# A helical minibinder against xanthine phosphoribosyltransferase

The target was xanthine phosphoribosyltransferase, or possibly one domain of it: MKALQEKILREGSVSGNDILKVDSFLNHQIDVAFLNEIGREFKERFKGEKVDKIFTIEASGIAIASIVSQYFDNAPVVFAKKSESKNLDKDVYETNVYSFTKAREYSVKVSKKYINKGENILIVDDFLANGRAALGLKDLIEQAEANLVGVGIVIEKGFQAGGALLKANDVRLESLAVVESIDNGTVKFR

The starting design was a 63-residue minibinder: MMTEKEKAVYPYAKEFLKSLDKEYGGYSEEEREKIARKLVEAKKEVGLTYNEMERLIDERYFQ

Structure prediction before any mutation:
């Protein structure tokens, strides 16, 4: 999506040596007009797919998924929650995701009431890096015996593991912008 | 300390990490995907969990 690449170059910044920040339109302030362009782009890329529900993870994905939903016939949006302790409640689907920063697993969970067998589910999120969150959401969908349509990502870090691992697991991945490298504060797209 | 399952998968994890590092260069997107598929297949062959495989591609645990 060329307009997204241009917006990143115009409004984004690089922190330290390799952290892309898009706080002005995606991660702190929400550019609602631009998120509508993103929603139209995801609809075009997933045209012909049946999408009953949009699934994301708290917190940054919620706003994006809510706007994107309008382009998928106002499909309900459900988000998974994070917890540092394992939930023994049988009313949730739950998976453990490894955190390299904390050197331990954390829980990702969703109420069984809101993910139903046979539903066609699109995952939407702002960033794809190492893929741990997206693969965790995939695991929850599989536990529910629902169908994963694909994963829609606004910005993929193409130099990290997530994109290749999702594709290696036969997941349809649509990333609107793929950052190939960040060299001396300069963002280069694939 | 790696388990026997982790040791069996580690060579594939190492090759996958090389394919992500631009210093090694020359890997196309298709080549990286093929290498990632070999890693996923190796993990399935020995029954390694996805979380255990994820730890192998985080070099900080096995340096």

The site had two neighbouring parts. One was a target helix carrying A161, A164, L165, K167 and A168, flanked by the charged residues D170, E180, D183 and R190. Binder helices 1 and 2 lay against it. The other was a strand and loop presenting N96, Y98 and F100, with E105 and R132 nearby, and it faced binder helix 3.

All structures and outcomes here were computed rather than measured, with changes in binding taken from how a structure prediction model rated each interface. Each mutant was built on the working design, the best so far, and compared with it.

## Helix 3 and the charged rim

The Y50W/R60E mutant was predicted to bind more weakly than the starting design. Binder Y50, on helix 3, had only grazed target N169, and R60, in the following loop, had only grazed F100. The model could not place the mutant confidently, and such marginal contacts did not explain the loss.

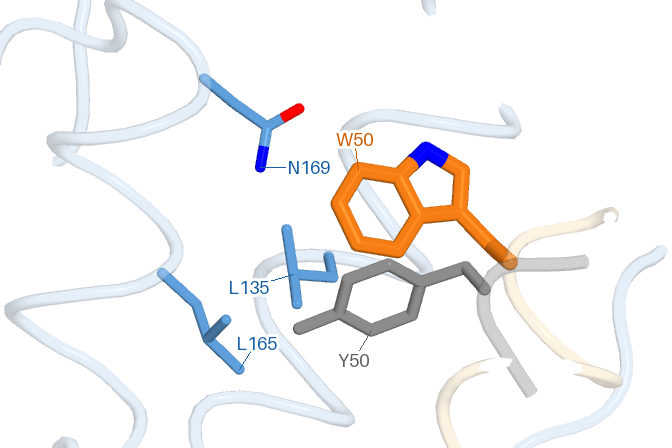
Y50W near target L135, L165 and N169, with the old side chain in gray, the new one in orange and target residues in blue, as in all close-ups. Each close-up shows one of several predicted models, with close polar atoms joined by dashes; the text counts only contacts that most of the models share.

With E54Y, predicted binding was far stronger. The glutamate, on helix 3, had formed a salt bridge with target R132. Tyrosine still lay against R132, but also reached Y98, F100, N130, L135 and L165 and hydrogen-bonded to the N130 backbone. Nearby, binder N51 and D58 gained hydrogen bonds to target Y98. The ring probably suited a largely hydrophobic pocket between the two parts of the site, which a carboxylate had left unfilled. This became the working design.

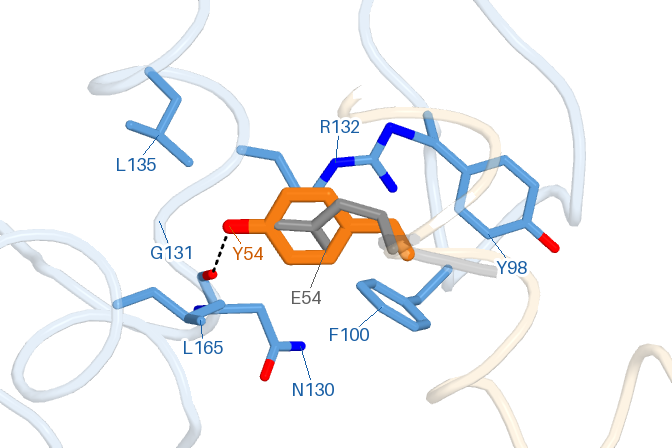
E54Y among target Y98, F100, N130, R132, L135 and L165.

E29Q was predicted to be harmless, though no improvement. On helix 2, the glutamate had paired with target K167 and R190. Glutamine gave up those salt bridges but still rested on R190 and hydrogen-bonded to it, so the charge seemed dispensable. The working design kept E29.

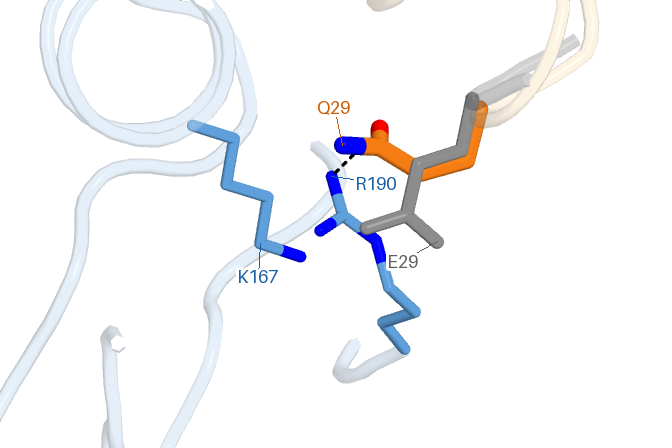
E29Q beside target K167 and R190.

R37K/Y54D was less likely to bind, by the model, and was set aside. On helix 2, lysine kept the arginine's salt bridge to target D170 and its packing on A168, while the backbone hydrogen bond moved from K167 to A168. Aspartate at 54 restored a salt bridge to R132 but lost N130, L135 and L165, and binder M53 also came off L165. The emptied pocket was the likelier cause, although the two mutations were not separated.

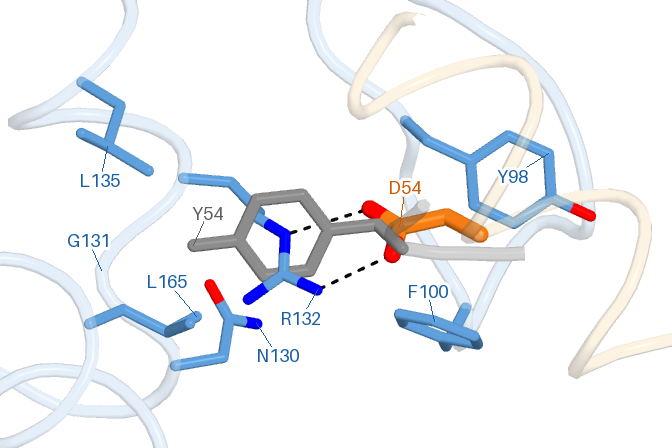
Y54D among target Y98, F100, N130, R132, L135 and L165.

Predicted binding fell sharply with R32M/N51M. Binder R32, on helix 2, had sat between an attractive target E180 and a repulsive R190, and methionine held no steady contact there. N51, on helix 3, had hydrogen-bonded to the backbone of target N96 and Y98 and to E105 and R132. Methionine lay against the same strand but made none of those bonds, and binder Y54 lost Y98, F100 and N130. The asparagine's amide may have held helix 3 in register, though R32M could have contributed.

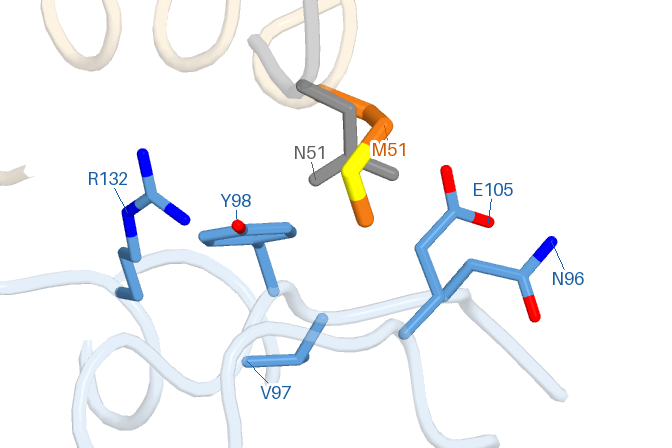
N51M beside target N96, V97, Y98, E105 and R132.

On its own, M53H was predicted to be very harmful. The methionine, on helix 3, had rested on target L165, whereas histidine found no stable partner. Binder N51 also lost its hydrogen bonds to N96, Y98 and E105. A rigid, polar ring in this nonpolar position may have disturbed the seating of the whole helix.

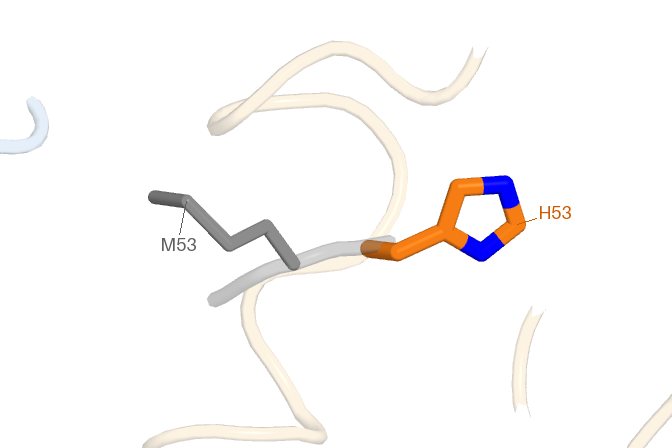
M53H, with the old binder laid onto the new pose and no target residue close enough to draw.

The R37Q/D58E mutant was predicted to bind more weakly. Glutamine at 37 stayed on target A168 but lost the D170 salt bridge and the K167 backbone bond. Just beyond helix 3, the longer glutamate at 58 kept F100 and paired with R132, but gave up the aspartate's packing and hydrogen bond on Y98. Binder Y54 lost Y98 too. The new ion pair apparently did not cover the combined losses, and the working design still carried only E54Y.

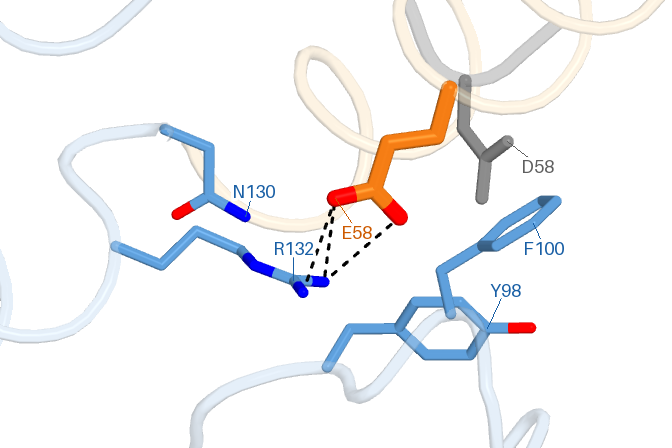
D58E near target Y98, F100, N130 and R132.

For E41K/Y50D, predicted binding was stronger. Position 41, on helix 2, had no steady target contact with either side chain. Y50 had by then settled against target L135 and N169, hydrogen-bonding to the latter, and aspartate traded this for a slight touch on R132. Elsewhere, binder N51 gained packing on V97 and binder Y61 on Y98. A small acidic residue near R132 may have let helix 3 sit better, but the contacts did not establish which mutation helped. Both entered the working design.

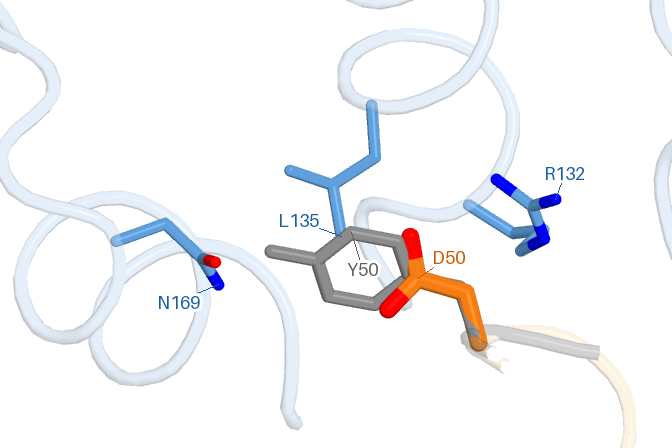
Y50D near target R132, L135 and N169.

## The binder's N-terminus and the face against the target helix

T3S left predicted binding essentially unchanged and was not kept. Neither threonine nor serine in this N-terminal loop engaged the target. Binder Y61 lost its packing on Y98, which suggested that this contact mattered little.

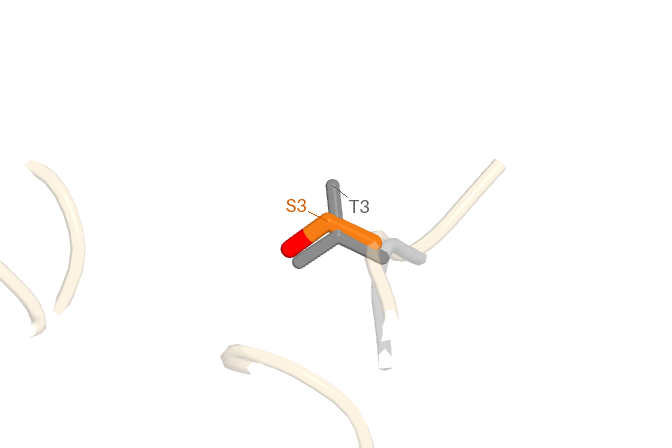
T3S, with no target residue close enough to draw.

A36L/L39Y was far less likely to bind, by the model. Both positions were on helix 2, where A36 had sat against target A164 and L39 had just brushed L165. No reliable pose emerged for the mutant. An alanine facing an alanine implies closely approaching helices, so the added bulk at either position may not have fitted.

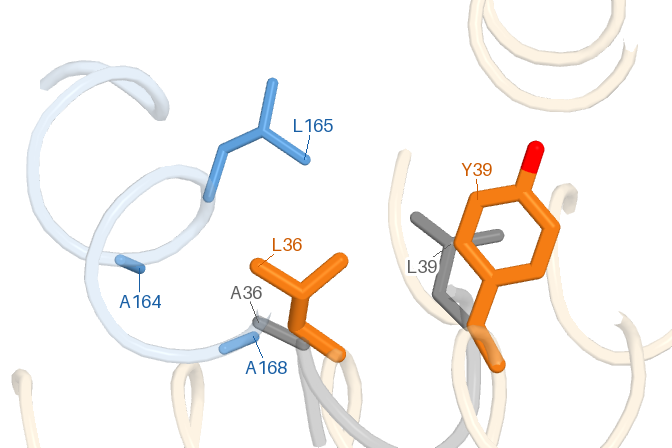
A36L/L39Y beside target A164, L165 and A168.

Predicted binding was also much weaker with V40S. The valine, a turn beyond A36, had packed on target A168, while serine barely reached A168 and N169. A small hydroxyl group was probably a poor replacement for a branched hydrocarbon covering the alanine's methyl group. The size of the effect suggested that this modest contact, or the valine's support of the binder's fold, mattered considerably.

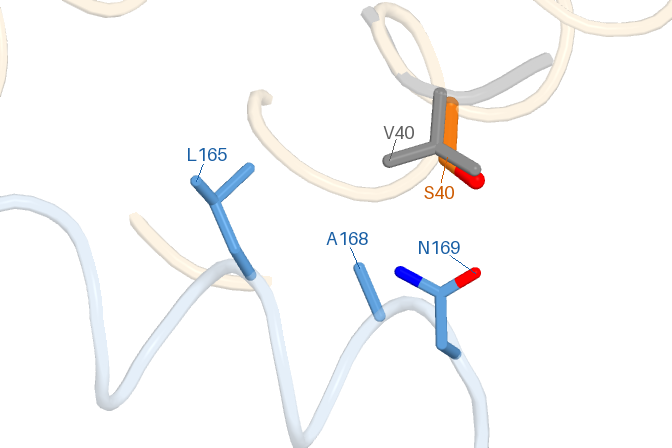
V40S near target L165, A168 and N169.

The model predicted F16A/R37M to be very harmful. F16, on helix 1, had spread across target A161, A164 and L165, and alanine was too short to hold any of them. Methionine at 37 kept A168 but could not reproduce the arginine's bonds to D170 and the K167 backbone. Binder N51 also lost packing on V97 and Y98. Uncovering the hydrophobic face of the target helix was a plausible cause, but it came together with those polar losses.

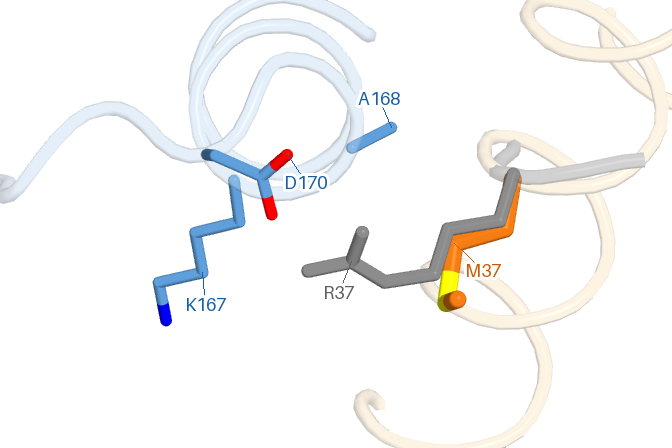
R37M beside target K167, A168 and D170.

## Around F100 and the target helix

R60E, this time alone, made no real difference to predicted binding and was not adopted. In the working design, the arginine hydrogen-bonded to the backbone of target F100, while glutamate made no lasting contact. That bond therefore seemed expendable. The result also pointed toward Y50W as the trouble in the earlier pair, although the background had since changed.

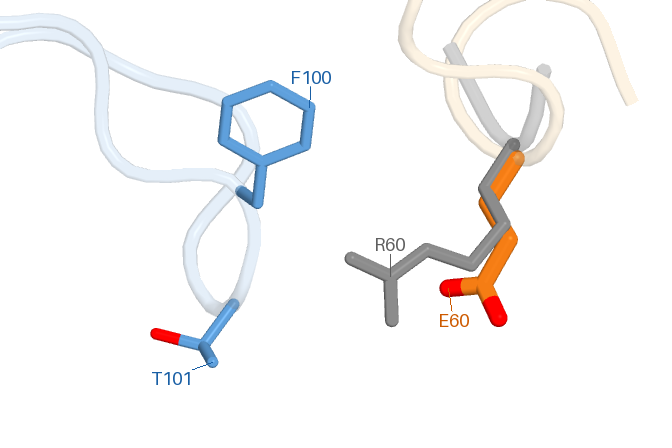
R60E near target F100 and T101.

With L20V/I57M, predicted binding weakened. L20, on helix 1, had packed on target Q160 and A161, and the shorter valine only skimmed F159 and A161. I57, on helix 3, had packed on F100, and methionine made only glancing contact with F100 and A161. Binder N51 lost its bonds to E105 and R132 as well. Both replacements were hydrophobic, so length and shape probably mattered at one or both positions.

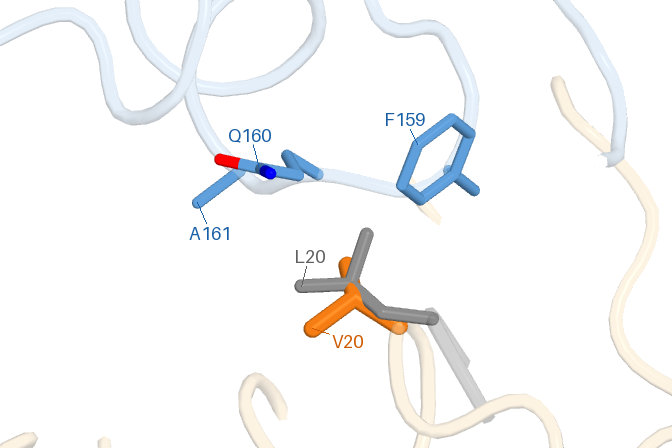
L20V near target F159, Q160 and A161.

M53L was predicted to be harmless, with no gain, and M53 stayed. Like histidine before it, leucine lost the steady contact with target L165, but this time the N51 hydrogen bonds survived. Losing L165 was therefore unlikely to explain the histidine result. Position 53 seemed instead to need an aliphatic side chain that left helix 3 properly seated.

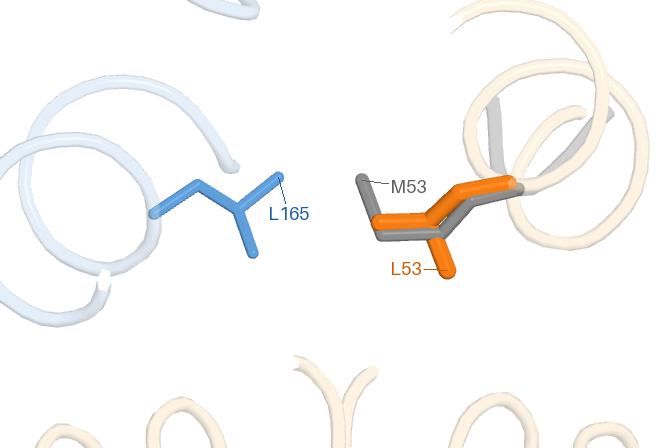
M53L near target L165.

The A36I/N51V mutant was predicted to bind far more weakly, and the model found no convincing pose for it. Isoleucine put a branched side chain where alanine had fitted against target A164. Valine removed the amide that had bonded to N96, Y98, E105 and R132. Either could have been enough, and both are also less favorable in a helix than alanine.

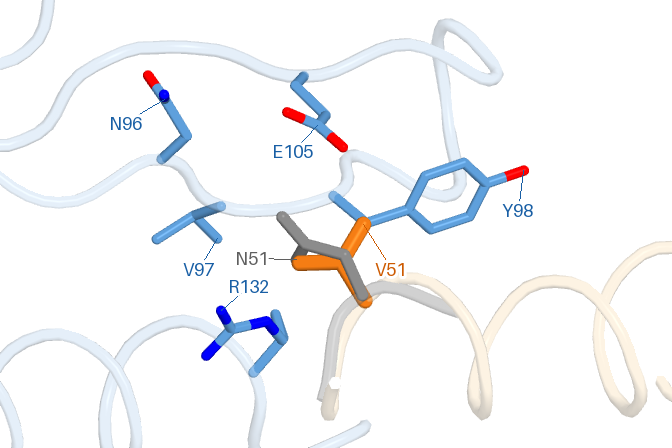
N51V beside target N96, V97, Y98, E105 and R132, with the mutant laid onto the earlier design's pose.

R32F/Y61M made binding much less likely, by the model. R32 lay near the like-charged target R190, and Y61, in the C-terminal loop, rested on Y98. Neither replacement engaged the target, and binder N51 lost its bond to R132. The contacts explained this poorly, since Y61 had left Y98 harmlessly in other mutants. Both hydrophobic replacements of R32 had accompanied large predicted losses, but neither was tested alone.

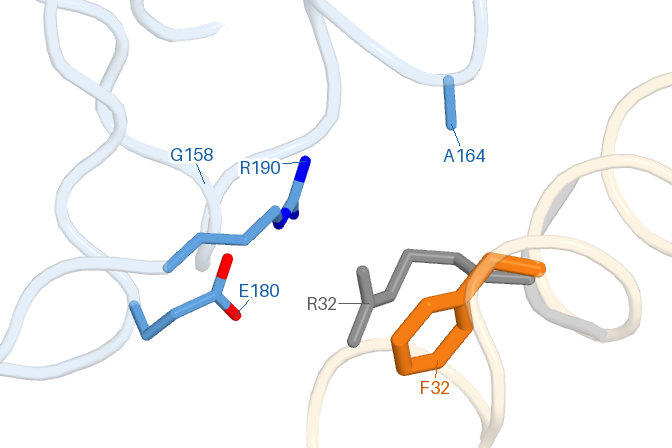
R32F near target G158, A164, E180 and R190.

D50Y/Y54F was predicted to bind more weakly. The restored Y50 regained target L135 and N169. Phenylalanine at 54 kept Y98, F100, R132, L135 and L165 but, lacking a hydroxyl, lost N130 and its backbone hydrogen bond. Binder V40 also came off A168. The result was consistent with a benefit from D50, the Y54 hydroxyl or both, and the working design was unchanged.

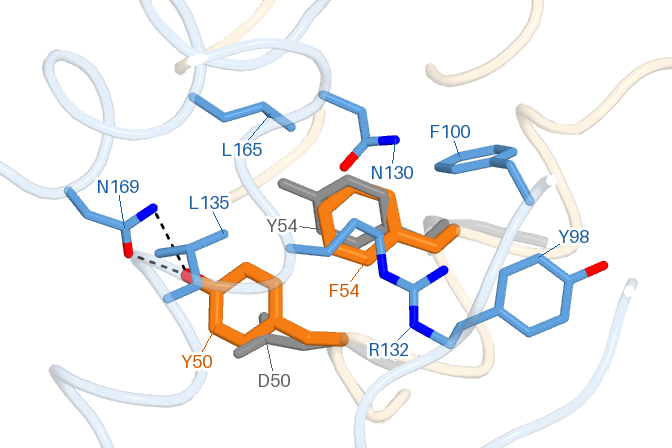
D50Y/Y54F among target Y98, F100, N130, R132, L135, L165 and N169.

## The whole interface

The best design was E41K/Y50D/E54Y, which had a confidently modelled interface and was predicted to bind far more tightly than the start: MMTEKEKAVYPYAKEFLKSLDKEYGGYSEEEREKIARKLVKAKKEVGLTDNEMYRLIDERYFQ

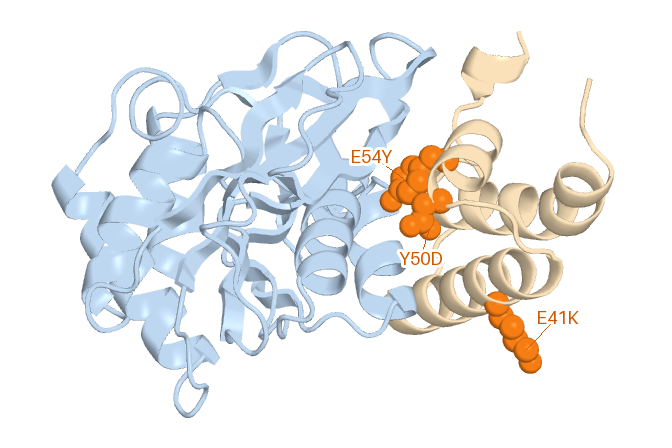
The final complex, with the target in pale blue, the binder in pale orange and side chains that differ from the start as orange spheres.

Above all, the predictions favored an aromatic residue at binder position 54, preferably tyrosine, filling the pocket lined by target Y98, F100, R132, L135 and L165 and bonding to the N130 backbone. An acidic residue aimed at R132 was a poor substitute. They also favored valine over serine at 40, against target A168, and methionine or leucine over histidine at 53.

The remaining preferences came from paired mutations and were less certain. Against the target helix, the predictions favored a large hydrophobe at binder 16, leucine at 20, a small residue at 36 and a positive residue at 37 to meet D170. Along the target strand and loop, they favored asparagine at 51 for backbone hydrogen bonds, isoleucine at 57 and aspartate at 58. Aspartate at 50 with lysine at 41 was preferred, while binder positions 3, 29 and 60 tolerated the changes tried. The changes to avoid, by the model, were added bulk at 36 or 39, hydrophobic replacements at 32 or 51, and shortening the nonpolar side chains that covered the target helix.